Target, a type-4 uracil-DNA glycosylase from Xanthomonadales: MPRKDDPERVEQAPRLARPVDEVPQGSLSALRREAAGCRRCPLWRPATQTVFGAGPARAQVLLVGEQPGDREDLEGKPFVGPAGQLLRKALVEAGLAPQSLYLTNTVKHFKFQPRGKRRLHQRANAAEQAACRPWLAAELDRINPDIVVALGAMAAQTLFGPGFRLTHQRGQWQRLGPHTQALATWHPSAILRMRSPEREAAYAQLLADLRRLHDPPAG

Starting design, a 90-residue minibinder: MIRNLTAEQREAYRRLMDYARRLEDPELGDFIEETYDSVLDGNEEALEELDELFFFVIEEYSEAEQKDAVYDIMDLSSEVLDSLADAFQQ

Predicted structure:
């Protein structure tokens, strides 16, 4: 396979199945600075800050979640709350080094309903997702990973299309580009909301899916 | 209006509320109770809000590293939410 910095490989970076209008260009650090001022949808107003992806610019594996939560919004970093802790535990158990991965979300701003001093998480709607999608496309283009992991249905449908069914197609390899393989698995926040024994089964499935990253299909 | 919860299902909610009220956040317990009552009154949309409020309880105990409580709360939360959701599907 061509090397990551091969010009031919760079021109064939993975593309999202969901449409994007215009993909922002620039270095990863320039994109992060530009996204910090993003007003493409209304979510920037109530949110504390943009939560852009984090990790090495040359990461071989990129994980995509859905959207920031309360803790991520305050810290400005993806996957720093309880779901992120569960994900890191599963990554380590699967033999993956979390610091070598790029972690991001489909939507870069926390959406919430205030309730007293607390902020109740709300799912981003279709328009908010579409408006934010160019940032994910830019991350994929710039990082050009060998492997992409979709965590949860929103991320999976963004990558693979609206017909993707997480419960039926989880763990099945998808080709996202000539040099990029992808699969979908459980979002860790969904696992945290399950009861025993479904929770343990879903965690085992997450772990098994992550272990597949060591042996992606050749073609 | 939901009126057919078993004593066991109501006890699951009571136990979850005991966890919530031990937190140093008196508003959380009040919001949970208010939202739960709204669901019982037939407001199906309040189920999603209740789920998020229960998740705050999970997060608080997870932050305090009380693993046994976290697992108990997850089970109780799922039991309460499932019983309410099932009542709407009848």
């Amino acid at each position: 396979m061509p090397r990551k910095d091969d010009p031919e490989r760079v021109e064939q970076a993975p593309r999202l199945a969901r449409p994007v209008d215009e993909v922002p260009q620039g270095s990863l650090s320039a994109l992060r600075r530009e996204a910090a001022g993003c007003r493409r949808c209304p979510l920037w107003r109530p949110a504390t800050q943009t939560v852009f992806g984090a990790g090495p610019a040359r990461a071989q594996v990129l994980l995509v979640g859905e959207q920031p939560g309360d803790r991520e919004d305050l810290e400005g970093k993806p996957f720093v709350g309880p779901a992120g802790q569960l994900l890191r535990k599963a990554l380590v158990e699967a033999g993956l080094a979390p610091q070598s991965l790029y972690l991001t979300n489909t939507v870069k701003h926390f959406k919430f309903q205030p309730r007293g001093k607390r902020r109740l998480h709300q799912r981003a709607n279709a328009a908010e997702q579409a408006a934010c999608r160019p940032w994910l496309a830019a991350e994929l283009d710039r990082i050009n990973p060998d492997i992409v992991v979709a965590l949860g249905a929103m991320a999976a449908q963004t990558l693979f299309g609206p017909g993707f069914r997480l419960t039926h197609q989880r763990g099945q390899w998808q080709r996202l580009g000539p040099h990029t393989q992808a699969l979908a698995t459980w979002h860790p926040s969904a696992i945290l909301r399950m009861r025993s024994p479904e929770r343990e089964a879903a965690y085992a499935q997450l772990l098994a899916d992550l272990r597949r990253l060591h042996d992606p299909p050749a073609g | 209006m939901i009126r057919n919860l078993t004593a066991e299902q109501r006890e699951a909610y009571r136990r979850l509320m005991d966890y919530a009220r031990r937190l140093e956040d008196p508003e959380l317990g009040d919001f949970i109770e208010e939202t739960y009552d709204s669901v019982l009154d037939g407001n199906e949309e309040a189920l999603e809000e209740l789920d998020e409020l229960f998740f705050f309880v999970i997060e608080e105990y997870s932050e305090a590293e009380q693993k046994d409580a976290v697992y108990d709360i997850m089970d109780l939360s799922s039991e309460v939410l499932d019983s309410l959701a099932d009542a709407f599907q009848q």

The site on the target is rich in arginine. Its stretch from R115 to L120 meets a loop and helices 2 and 3 of the binder. Target L192 to R199 faces helices 3 and 4, and target R71 and P82 lie against helix 3.

All structures and binding outcomes here are computational estimates, with none measured. Each step mutates the template, meaning the best design so far, and is compared with it.

Step 1 makes D25T in the binder loop, where the aspartate forms a salt bridge with target R118. The mutation is predicted to destabilize the complex greatly, and no reliable pose emerges. Threonine has no charge, so the lost pairing is a likely cause.

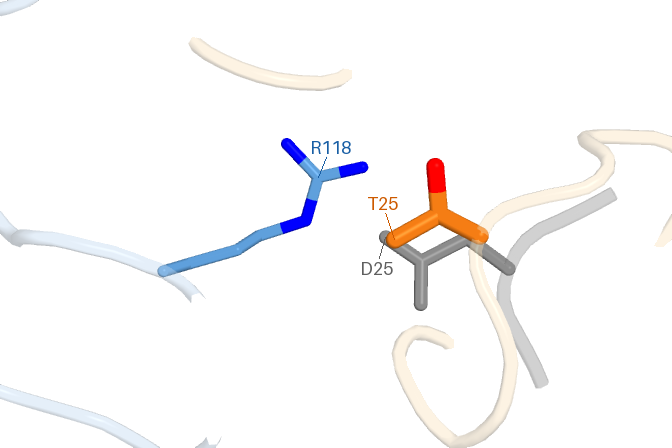
D25T overlaid on the template's pose beside target R118, with the old side chain gray, the new one orange and the target blue. Only one of the repeated predictions is pictured each time, with dashes for its possible hydrogen bonds; only those that persist from model to model count as bonds in the text.

Step 2, E52Y, replaces a helix 3 glutamate that pairs with target R193. A large destabilization is predicted, and the binder cannot be placed with confidence. Tyrosine probably both gives up the charge pair and fits poorly in its place.

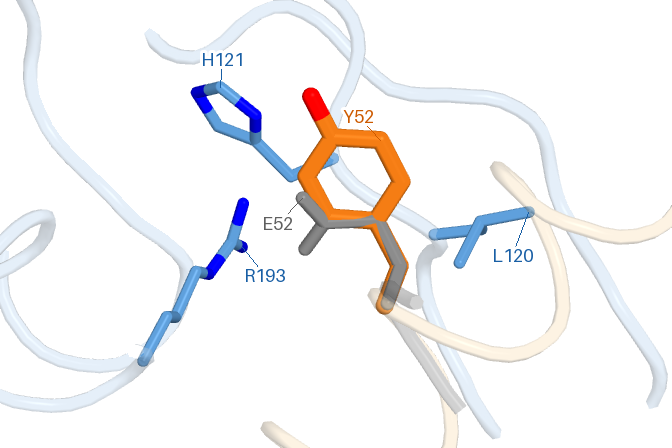
E52Y with target L120, H121 and R193.

In step 3, S78D changes a helix 4 serine resting against target R195. The modelled complex is far less stable, its arrangement uncertain. An acid beside arginine looks attractive, but this spot may not accommodate a larger, charged group.

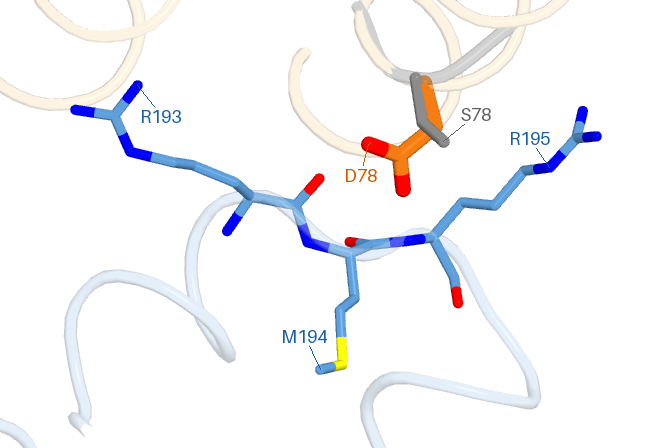
S78D overlaid on the template's pose, near target R193, M194 and R195.

Step 4 combines D25Q, S78K and E79Q. The two acids pair with target R118 and R195 respectively, and the serine touches R195. Together the mutations are predicted to destabilize the complex strongly, leaving no dependable pose. Removing two acids and adding a lysine plausibly suits this positive surface badly.

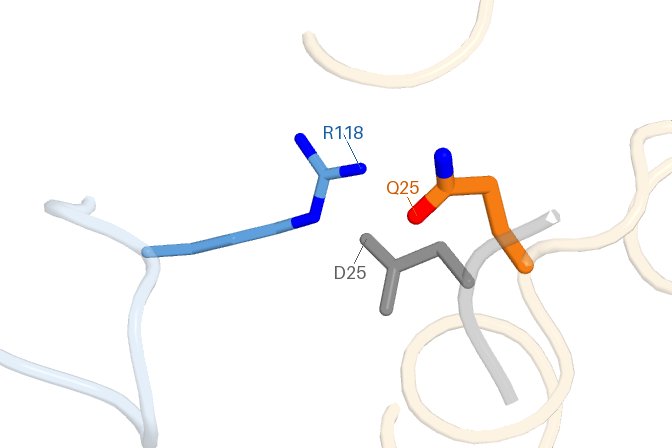
D25Q overlaid on the template's pose, next to target R118.

Step 5 makes E34M, F56K and E59D. In the template, E34 pairs with target R115, F56 lies across target R118, R119 and L120, and E59 touches target P82. Predicted stability falls sharply, and the new contacts are unclear. Lysine may be repelled by the arginines, though its effect cannot be separated from the others.

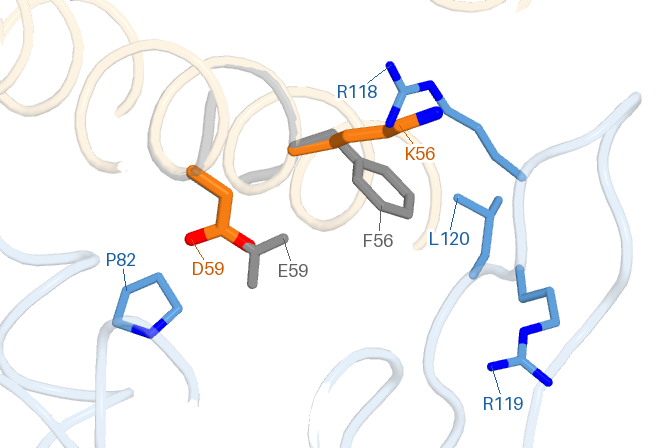
F56K and E59D overlaid on the template's pose, with target P82, R118, R119 and L120.

Step 6 brings together F55W, E63L and M74F. Binder F55 sits against target L192 and R193, E63 pairs with target R71, and M74 touches target L192 and R199. The set is predicted to destabilize the complex. With no trustworthy pose, crowding by the larger rings and loss of the salt bridge both remain possible reasons.

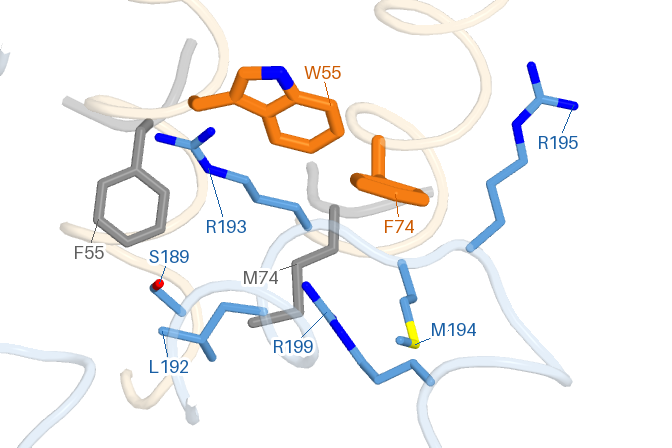
M74F and F55W among target S189, L192, R193, M194, R195 and R199.

Step 7 tries E49N, E52H and D75E. The original acids pair with target R115, R193 and R199 in that order, and D75 also hydrogen-bonds to the backbone of target S196. The prediction is a much less stable complex with no settled pose, perhaps because two negative charges are gone. The starting design is still the template.

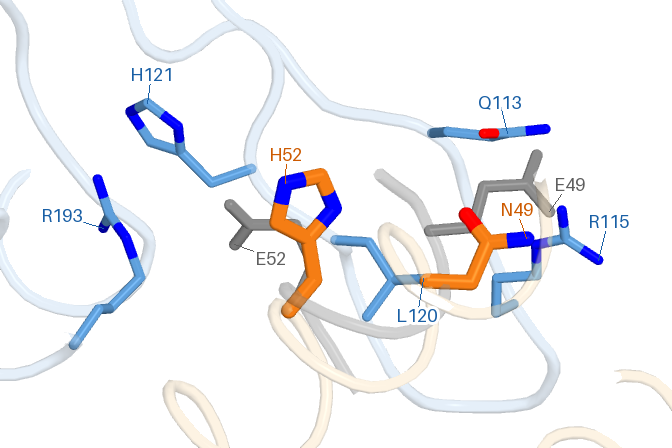
E52H and E49N with target Q113, R115, L120, H121 and R193.

Step 8, L28W, changes a helix 2 leucine that touches target R118. It is predicted to stabilize the complex greatly and enters the template. The tryptophan reaches target R115 and L120 as well as R118, probably because its broad ring suits both arginine and leucine side chains. Elsewhere, binder E52 gains contact with target L120 and a hydrogen bond to H121, and binder F55 reaches target S189. Binder E34 and T35 lose their bonds to target R115, and binder F56 leaves target L120.

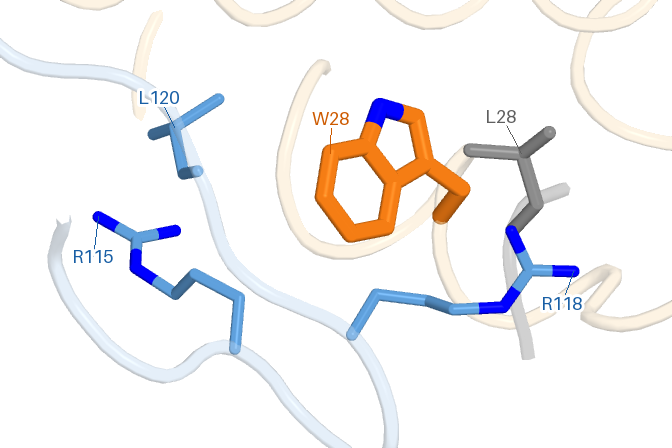
L28W with target R115, R118 and L120.

Step 9 makes D25E, F56W and M74I. Binder D25 pairs with target R118, F56 rests on that same arginine, and M74 touches target L192 and R199. Strong destabilization is predicted. Binder E25 holds no steady contact, W56 spreads over target R115, R118 and L120, and I74 shifts to target M194 and R195. Binder W28 loses target R115 and L120, suggesting that the two tryptophans compete for one surface. A new salt bridge from binder E59 to target R118 apparently does not compensate.

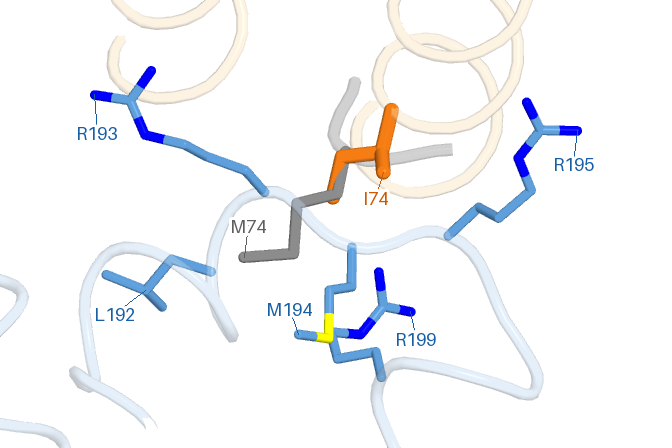
M74I with target L192, R193, M194, R195 and R199.

Step 10 combines W28D, E48W and M74Y. The tryptophan covers target R115, R118 and L120, the glutamate only grazes target R123, and the methionine meets target L192 and R199. The computed complex is much less stable and lacks a reliable pose. Losing the ring at position 28 is a likely contributor, given step 8.

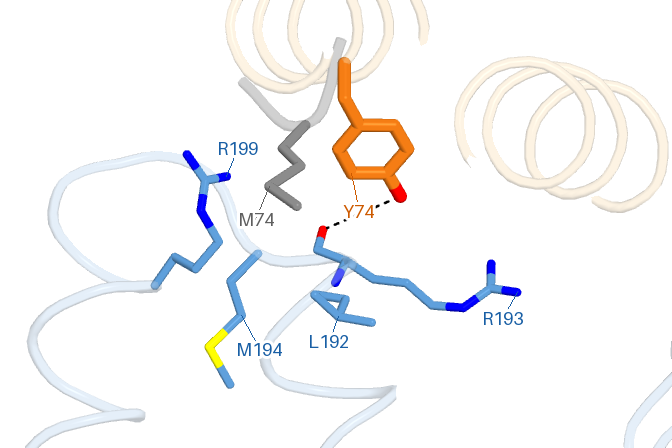
M74Y with target L192, R193, M194 and R199.

Step 11, S78E, returns to the serine against target R195. This is predicted to destabilize the complex severely, and the binder's placement is uncertain. As with aspartate, size or charge may be the obstacle.

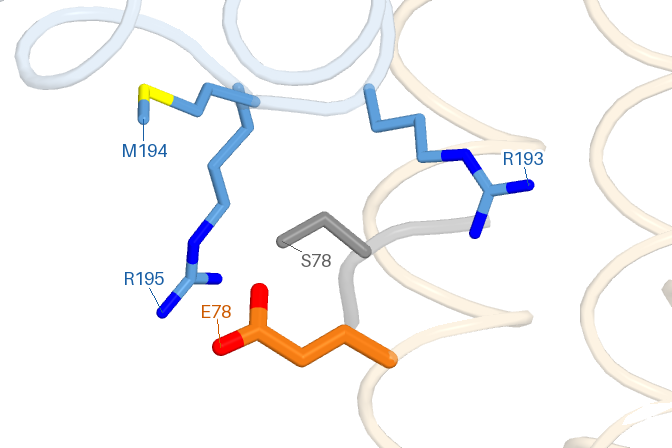
S78E with target R193, M194 and R195.

Step 12 makes S78A at that same contact with target R195. The mutation is predicted to stabilize the complex and is carried forward. Alanine touches both M194 and R195 of the target, while binder E79 gains a salt bridge to R195. A small nonpolar side chain seems to let helix 4 settle against this loop.

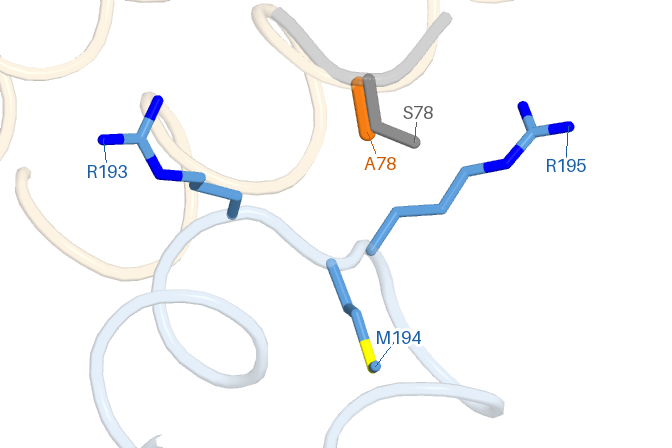
S78A with target R193, M194 and R195.

Step 13 introduces F56V, S62V and M74Q. Beforehand, F56 touches target R118, S62 touches target P82, and M74 touches target L192 and R199. A more stable complex is predicted, so all three join the template. The valines keep their predecessors' contacts. Q74 does too, adding hydrogen bonds to target R199 and the backbone of target L192. Binder E60 now leans on target R118, while binder E49 loses target L120 and binder E52 loses target H121. The glutamine's hydrogen bonds could explain the gain, but no variant isolates them.

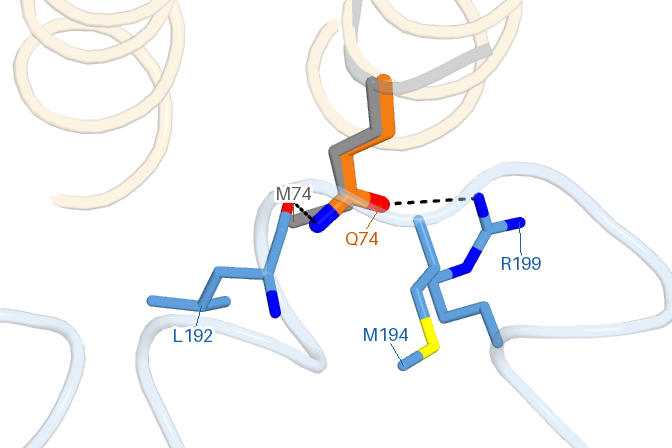
M74Q with target L192, M194 and R199.

Step 14, E63Q, alters a helix 3 glutamate that pairs with target R71 and touches target P82. Predicted stability is essentially unchanged, and the template keeps E63. Glutamine retains the proline contact without the salt bridge, which suggests that this charge pair adds little.

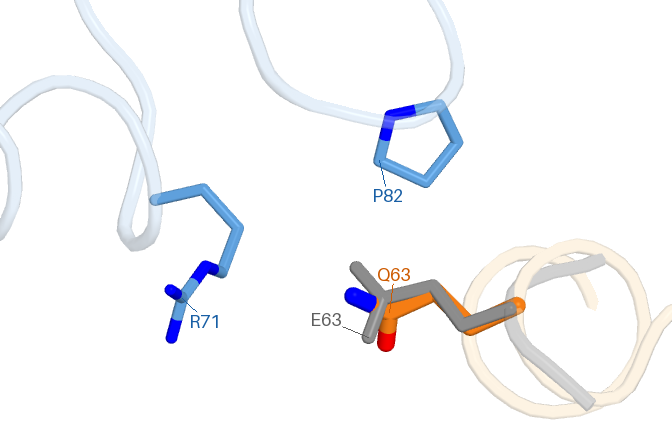
E63Q with target R71 and P82.

Step 15 makes F31K in helix 2, where the ring lies against target R115 and G116. The complex is predicted to be greatly destabilized. Lysine only brushes those residues, binder D25 loses its bridge to target R118, and binder W28 loses target R115 and L120. The phenylalanine probably supports this whole patch, where a positive charge may also be repelled.

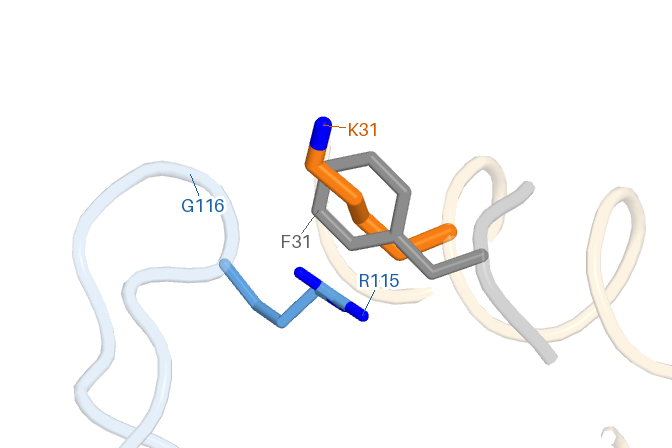
F31K with target R115 and G116.

Step 16, V56E, replaces the helix 3 valine touching target R118. It is predicted to destabilize the complex and is not kept. The glutamate lies against target L120 instead of pairing with the arginine, and binder W28 loses target R115. Nonpolar packing seems more useful here than another acid.

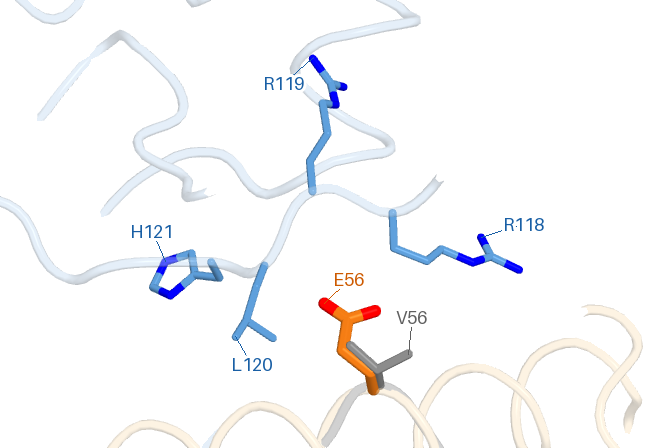
V56E with target R118, R119, L120 and H121.

The best design carries L28W, F56V, S62V, M74Q and S78A. Its interface is modelled with confidence, and its complex is predicted to be far more stable than the starting one.

Final sequence: MIRNLTAEQREAYRRLMDYARRLEDPEWGDFIEETYDSVLDGNEEALEELDELFFVVIEEYVEAEQKDAVYDIQDLSAEVLDSLADAFQQ

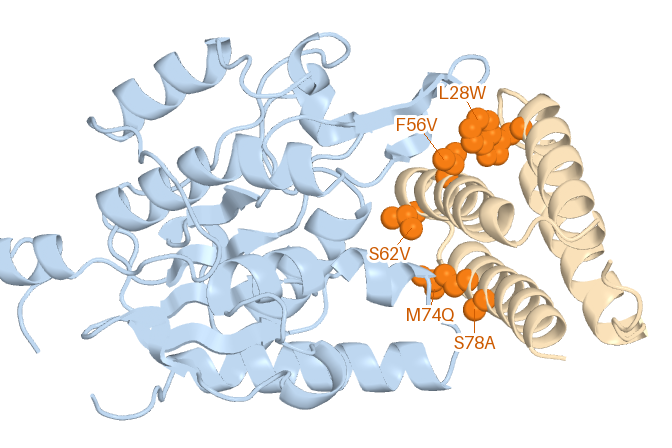
The whole final complex, with the target pale blue, the binder pale orange and the side chains that differ from the start as orange spheres.

Against this target, the predictions favor aromatic packing surrounded by well-placed acids. The clearest support is for tryptophan at binder position 28 and phenylalanine at 31, which together cover target R115, G116, R118 and L120. Binder D25 and E52 also appear important as partners for target R118 and R193, whereas the charge at binder 63 seems dispensable. Position 78 favors alanine against target R195. Valines at 56 and 62 with a hydrogen-bonding glutamine at 74 are favored as a set. Binder F55 and D75 contact the target's L192 to R199 stretch, though neither is tested alone.

The predictions argue against lysine at binder 31, acids at 56 or 78 and, less certainly, a second tryptophan at 56. Even on a surface this positive, a nearby arginine is not reason enough to add an acid.